A tyrosine stands on a helix of the transcriptional regulatory protein OmpR from Chitinibacteraceae, with leucines on one side and acidic side chains close by. This surface is the target for a 77-residue helical minibinder.

Target sequence: MSTELSILYVEDNAMLRATLLEYLEETGHQVVAVATAEDALVELDRQRFHILLTDVSLPGKSGIELGRETYARFPETRIILATGFDLANDQSKINIPGATLLPKPFDLDRVDDALAEIAASLS

Starting binder: NEEEKDKKIERMMKLLKKYIEIVRQIIEILEKVGTEEARELVRLAKQILQRLEENLALLEQVKRKRERRRRRRRRRQ

The two are predicted to dock like this:
Amino acid sequence: MSTELSILYVEDNAMLRATLLEYLEETGHQVVAVATAEDALVELDRQRFHILLTDVSLPGKSGIELGRETYARFPETRIILATGFDLANDQSKINIPGATLLPKPFDLDRVDDALAEIAASLS
Amino acid sequence: NEEEKDKKIERMMKLLKKYIEIVRQIIEILEKVGTEEARELVRLAKQILQRLEENLALLEQVKRKRERRRRRRRRRQ
């Protein structure tokens, strides 16, 4: 039985967003999913999340910029960046301490493992 | 219910496979045209193709995880 996490998921691709949202809810998490970094910041002002899971490539403000702002303003929220393979191997360019990088396309086993590691750290 | 969710996933995968094939055919046609305008459209179509392939890959994984979960439940019964 997995630990329930509160997740803010940011993905501009509507079908992918809906699919991963349903998966995360089915596996026991509370998920708010939005299409843009701007909408994510509105949600962060309204409520607290255990995790920000964001695509790096977003229209407008990037997921990296969102992650940096979240780190600065909401230090309790853990950050997972979903990114292309090149950025997944170079955390120094991201400059968000403690952020987890997940390569896209998503591997759900790796997603599950990242969530489980964060859940364990919150206990 | 679970059966309805599985049927929805299968329908979405079938539709995505059809769209992927169509977009690949469009890219092939545009590459033969070869104009600057066609090259711009190829670039956009490849972005669409990448997004479709990403969606299909995720759905395939969701399907596999749902099947594994059902097998585990059957073994407990």

All structures and outcomes here come from computed models of the interface, not from measurement. Numbered names such as Y23 always belong to the target, while binder residues are given by position. Each variant is compared with the parent sequence, the best design so far, and replaces it only if predicted to be better.

## Variant 1

Problem: Predict how E to N at position 54, Q to M at 61 and R to E at 66 affect complex formation.

Solution: It is predicted to be strongly disfavoured, with no reliable placement of the binder. The changes, all on the binder's second helix, remove side chains that form salt bridges with K104 and E26 and hydrogen-bond to the backbone of F106 and L108.

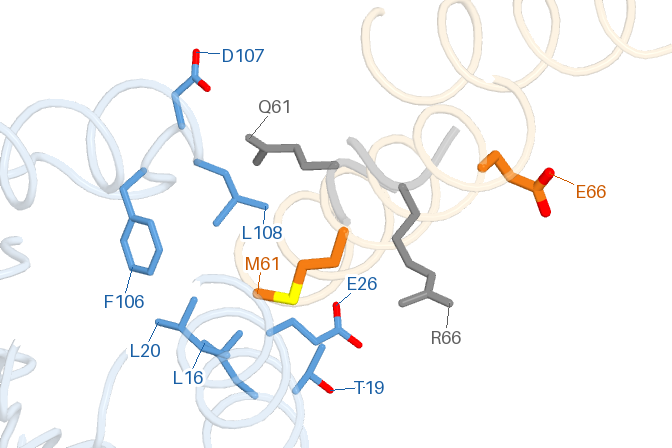
Q to M at 61 and R to E at 66 near E26, F106 and L108, with old side chains gray, new ones orange and target residues blue. In every panel, a dashed line is a polar contact in that particular model; the text follows the consensus of the predictions, so the two can differ.

## Variant 2

Problem: Were the binder to carry E to I at position 54, N to V at 55 and K to G at 65, how would it fare?

Solution: Likely far worse than the parent sequence, and its position is uncertain. Valine cannot copy asparagine's hydrogen bond to N13, and glycine has nothing to replace lysine's salt bridges with D109 and D112.

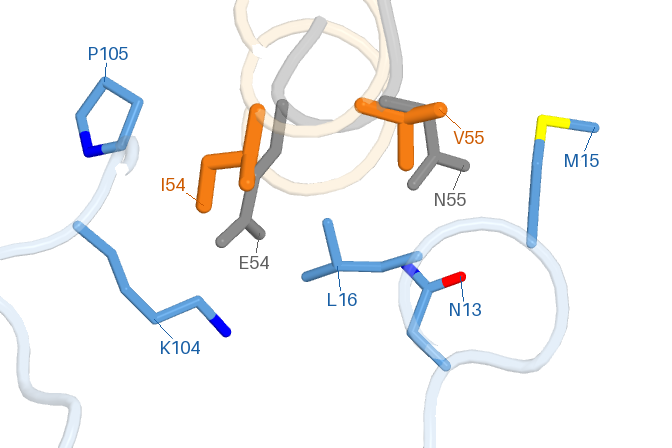
N to V at 55 and E to I at 54 near N13, L16 and K104.

## Variant 3

Problem: Do R to K at position 51, E to L at 54 and L to F at 58 leave the target bound more firmly?

Solution: No, much less firmly, by prediction. Phenylalanine keeps leucine's contacts with L16, T19, L20 and L108 and adds F106, but salt bridges with D12 and K104 disappear. Position 62 also loses Y23, so the larger ring may be displacing the helix.

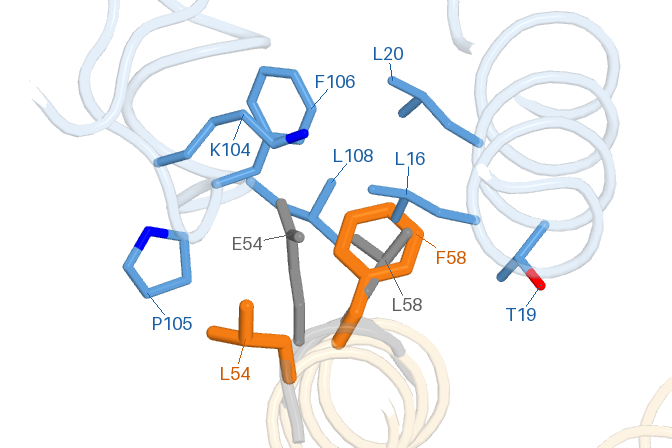
L to F at 58 and E to L at 54 near L16, L20 and F106.

## Variant 4

Problem: Predict the effect of K to R at position 8, N to D at 55 and L to H at 58.

Solution: Complex formation is predicted to be strongly disfavoured. Histidine hydrogen-bonds to the F106 backbone but leaves T19, L20 and L108, plausibly a poor trade on a nonpolar patch. Aspartate retains only N13, and position 8 loses its salt bridge with E22.

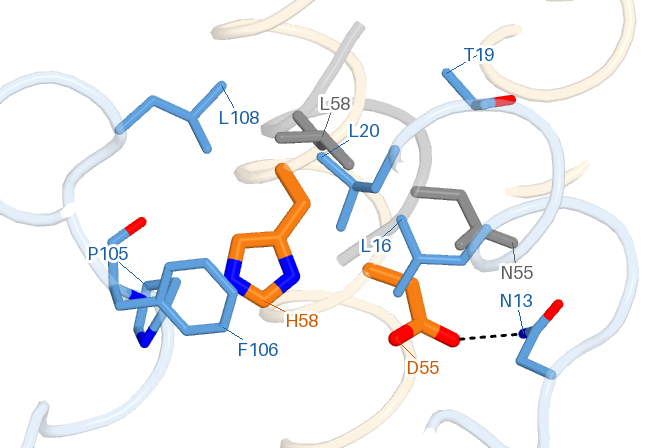
L to H at 58 and N to D at 55 near N13, L20 and F106.

## Variant 5

Problem: How would a binder with L to M at position 16, E to L at 54 and R to L at 68 fare?

Solution: Likely better, and it becomes the parent sequence. Leucine at 54 trades the K104 salt bridge for nonpolar contact with P105, while keeping L16. Methionine, on the first helix, still meets M15, and position 68 gives up only a faint contact with D109. New hydrogen bonds, from 51 to the D12 backbone and from 55 to T19, may also help.

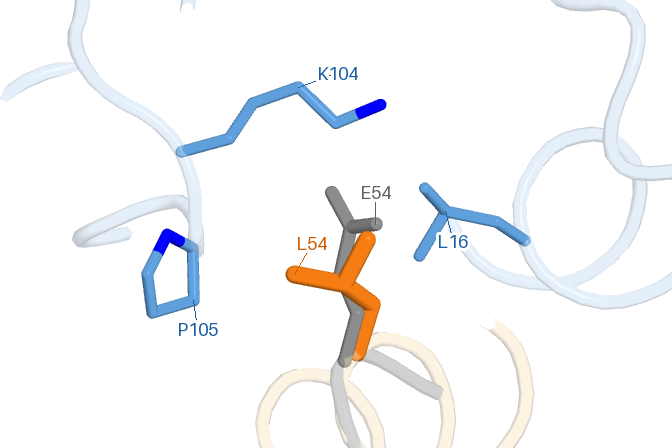
E to L at 54 beside L16, K104 and P105.

## Variant 6

Problem: Is the target held more firmly with K to R at position 5, L to D at 54 and R to A at 72?

Solution: No, about as firmly in the model. Arginine gains a salt bridge with E26, while the small aspartate only grazes L16 and P105, and these effects may cancel. Position 72 lies off the interface.

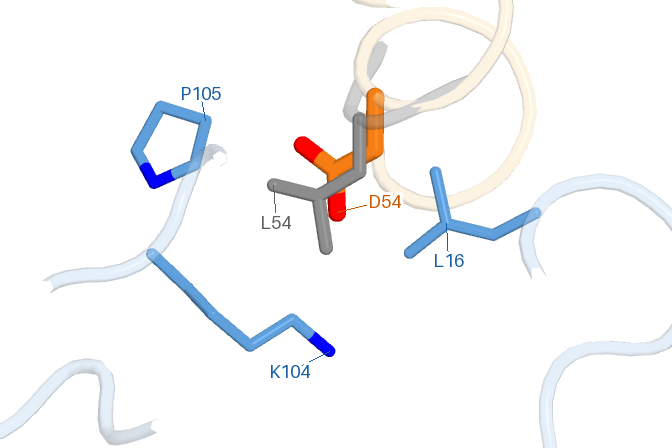
L to D at 54 beside L16, K104 and P105.

## Variant 7

Problem: Predict the outcome of K to H at position 5, V to I at 62 and R to E at 66.

Solution: Complex formation is predicted to be strongly disfavoured, although histidine hydrogen-bonds to E22 and isoleucine adds L108 to its Y23 contact. Position 66 exchanges a salt bridge with E26 for a like charge nearby, so repulsion is a plausible cause.

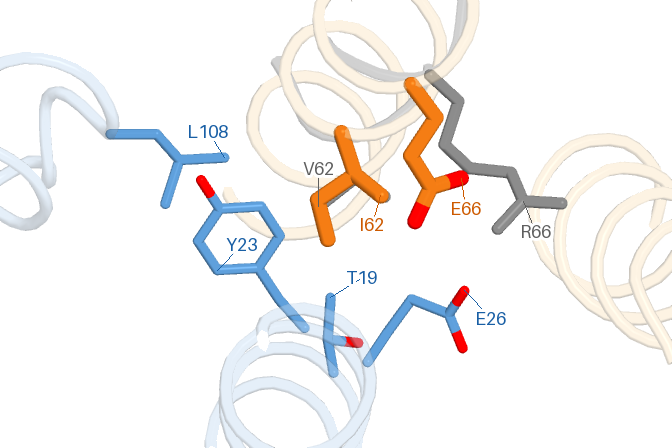
V to I at 62 and R to E at 66 near Y23, E26 and L108.

## Variant 8

Problem: Were the binder to carry R to I at position 51, L to E at 58 and V to P at 62, how would it compare?

Solution: Likely far worse, with no dependable binding arrangement. Isoleucine cannot pair with D12, glutamate brings charge to a position surrounded by target leucines, and proline tends to break helices.

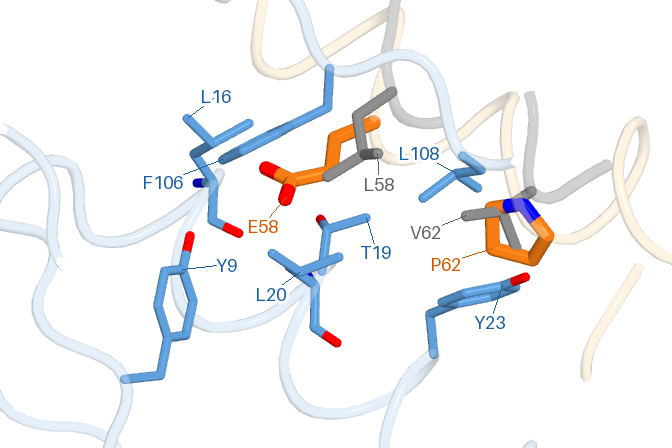
L to E at 58 and V to P at 62, overlaid on the parent's pose near L16, L20 and Y23.

## Variant 9

Problem: Do E to D at position 2, R to M at 51 and L to F at 59 tighten the hold on the target?

Solution: No, the predicted hold is weaker. Methionine keeps N13 but loses the salt bridge and hydrogen bond to D12. Phenylalanine reaches M15 as well as T19, while position 55 loses its hydrogen bond to T19, perhaps through crowding. Position 2 no longer sits near the like charge of E26.

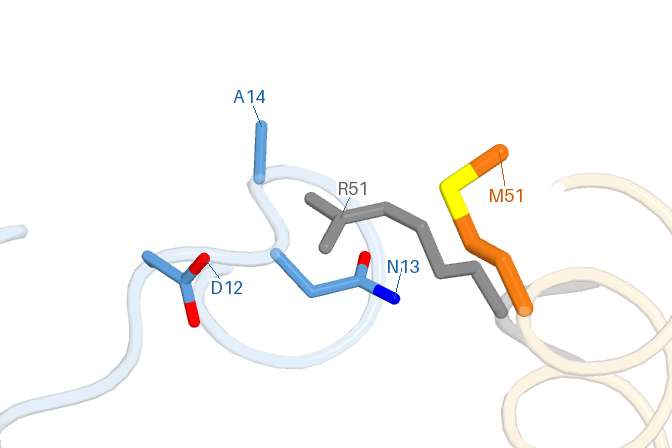
R to M at 51 beside D12 and N13.

## Variant 10

Problem: Predict what E to Q at position 2, L to I at 54 and R to G at 69 do to complex formation.

Solution: It is predicted to be disfavoured. Glutamine removes a like charge near E26, but isoleucine loses P105. Glycine gives up a salt bridge with E26 and may also loosen the helix.

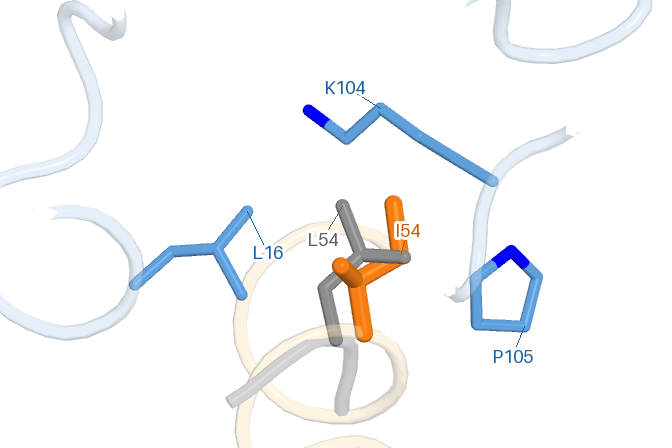
L to I at 54 beside L16 and P105.

## Variant 11

Problem: How would K to E at position 5, L to Q at 58 and K to R at 65 compare with the parent sequence?

Solution: Likely far worse, and the model cannot place the binder with confidence. Glutamine puts a polar group where leucine meets L16, L20 and L108, and glutamate adds negative charge near E26. Arginine preserves the charge facing D109 and D112 but alters the shape.

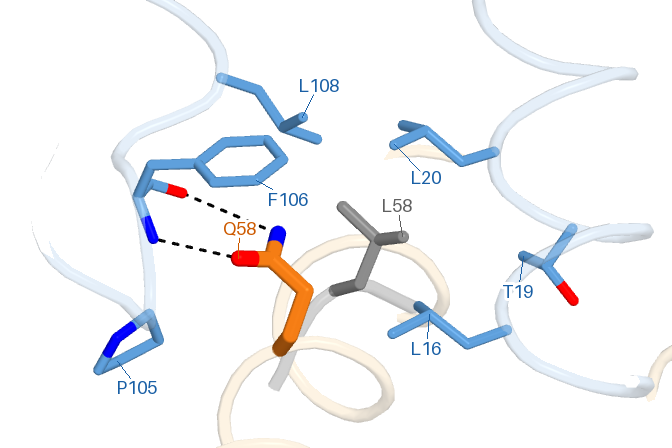
L to Q at 58 near L16, L20 and L108.

## Variant 12

Problem: Is the target bound more firmly with M to F at position 16, L to E at 58 and R to K at 66?

Solution: No, far less firmly by prediction, with no trustworthy pose. The changes facing M15 and E26 keep their chemical character, so the likeliest cause is the cost of burying glutamate among target leucines.

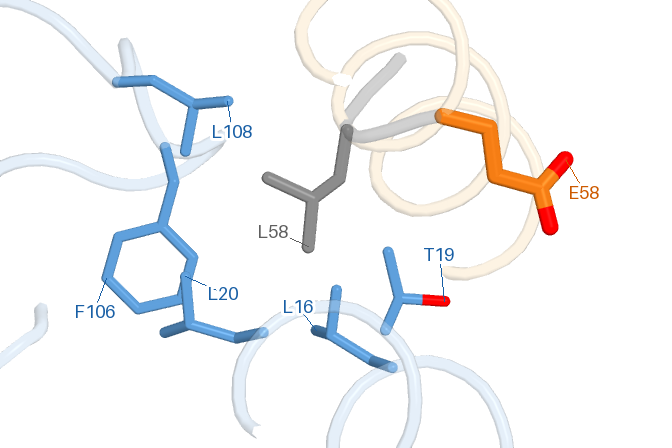
L to E at 58 near L16, L20 and L108.

## Variant 13

Problem: Predict the outcome of L to R at position 59, K to R at 65 and R to Q at 69.

Solution: Complex formation is predicted to be strongly disfavoured. Glutamine loses the E26 salt bridge, yet position 59 gains one with E22, and position 65 keeps its partners while adding a hydrogen bond to Y23. The contacts do not explain so large a drop.

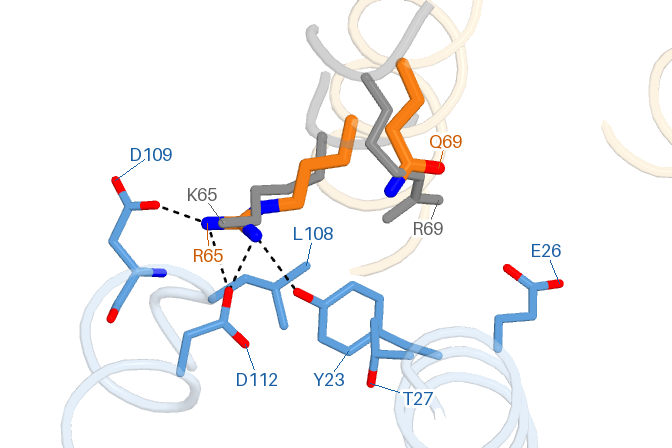
K to R at 65 and R to Q at 69 near Y23, E26, D109 and D112.

## Variant 14

Problem: Were the binder to carry R to N at position 51, N to F at 55 and Q to R at 61, how would it fare?

Solution: Likely far worse, without a credible docked structure. Asparagine has no charge for D12, and phenylalanine cannot hydrogen-bond to T19. Arginine may fit poorly where glutamine's amide bonds to the backbone of F106 and L108.

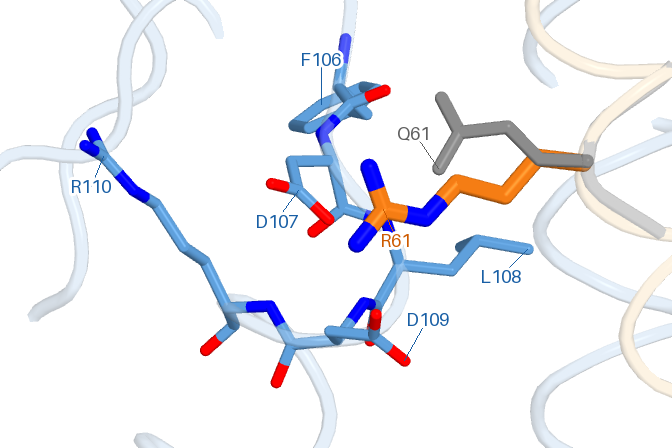
Q to R at 61, overlaid on the parent's pose near F106, D107 and L108.

## Variant 15

Problem: Do R to K at position 51, L to A at 54 and R to A at 66 give a firmer complex?

Solution: No, it is predicted to be about as firm. Salt bridges with D12 and E26 vanish, and alanine at 54 only brushes N13 and L16. These contacts seem dispensable here, which suggests that removing the charge at 66 is milder than reversing it.

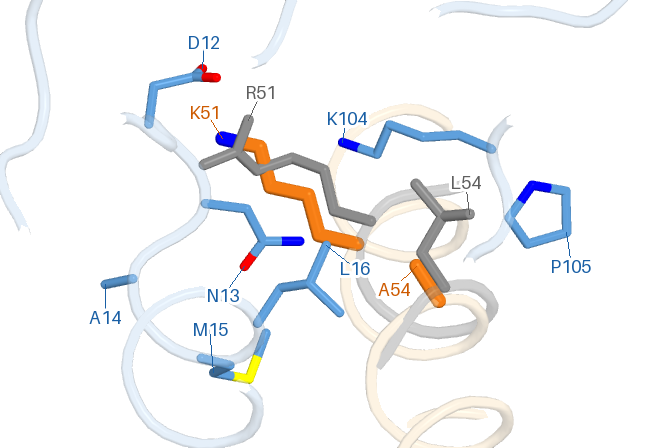
R to K at 51 and L to A at 54 near D12, N13 and L16.

## Variant 16

Problem: Predict the effect of M to Q at position 12, L to D at 54 and R to E at 70.

Solution: Complex formation is predicted to be favoured, and this becomes the parent sequence. Aspartate keeps L16 but loses P105, position 12 loses a faint contact with T19, and position 70 has no lasting partner. These contacts do not explain the gain, and the same change at 54 brought none alongside different changes in variant 6.

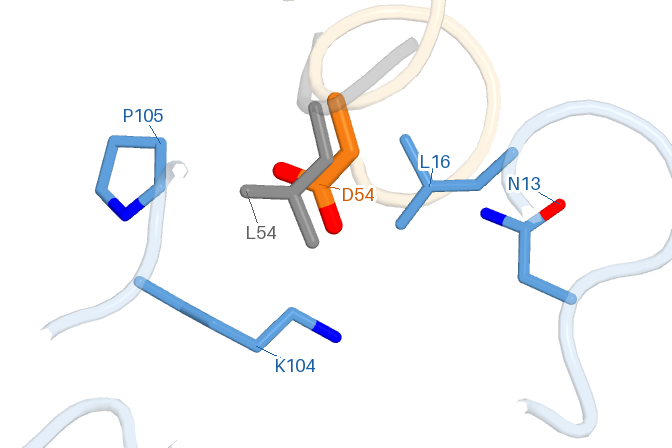
L to D at 54 near L16, K104 and P105.

## Variant 17

Problem: How would a binder with N to S at position 1, K to R at 5 and V to I at 33 fare?

Solution: Likely on par with the parent sequence. Positions 1 and 33 stay clear of the target, and arginine at 5, like lysine before it, only skims E26.

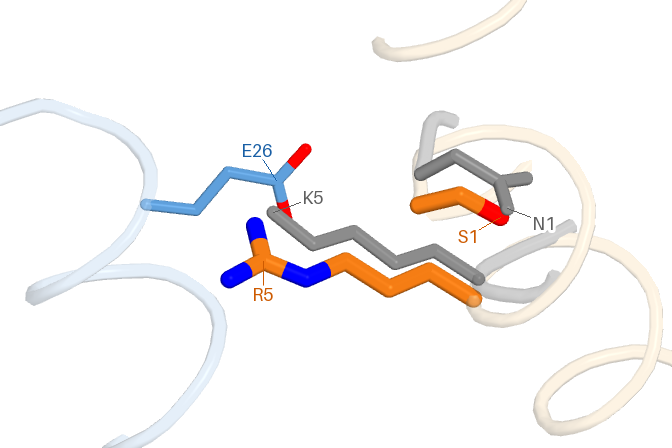
K to R at 5 and N to S at 1, shown with E26.

## Variant 18

Problem: Is the target held more firmly with K to Q at position 8, R to M at 51 and L to V at 52?

Solution: No, about as firmly in the model. Salt bridges with E22 and D12 are lost, while methionine keeps N13 and valine keeps M15. This hints that the decline in variant 9 owes more to its other changes than to methionine at 51.

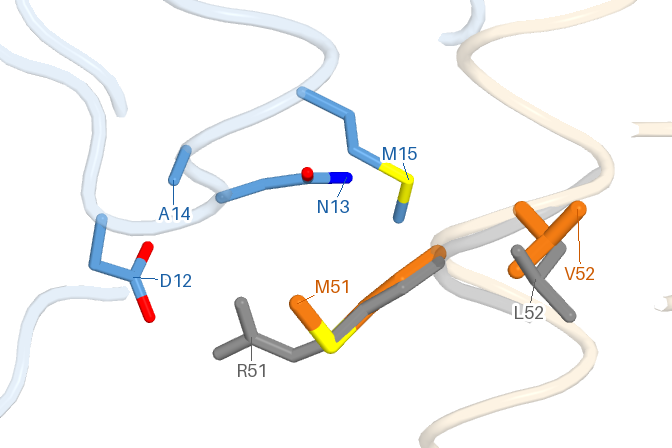
R to M at 51 and L to V at 52 near D12, N13 and M15.

## What the target wants

Variant 16 is the best design and is predicted to be far better than the start. It carries M at 16, L at 68, Q at 12, D at 54 and E at 70.

Final binder: NEEEKDKKIERQMKLMKKYIEIVRQIIEILEKVGTEEARELVRLAKQILQRLEDNLALLEQVKRKRELRERRRRRRQ

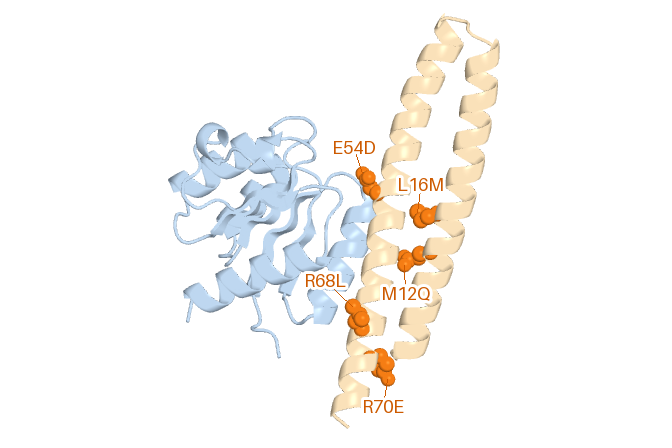
The final complex, with the target pale blue, the binder pale orange and side chains that differ from the start as orange spheres.

The predictions favour keeping the middle of the binder's second helix intact, although grouped changes leave each position's role an inference. That means leucine at 58 against L16, T19, L20 and L108, leucine at 59 on T19, and valine at 62 on Y23. Around them, asparagine at 55 and glutamine at 61 supply hydrogen bonds, lysine at 65 pairs with D109 and D112, and arginine at 69 pairs with E26. Every variant altering one of these is predicted to be worse.

Positions 8, 51 and 66 can give up their salt bridges in some combinations, and position 54 accepts leucine, alanine or aspartate. The models argue against polar, charged or aromatic side chains at 58, negative charge at 66, and glycine or proline along the binding helix.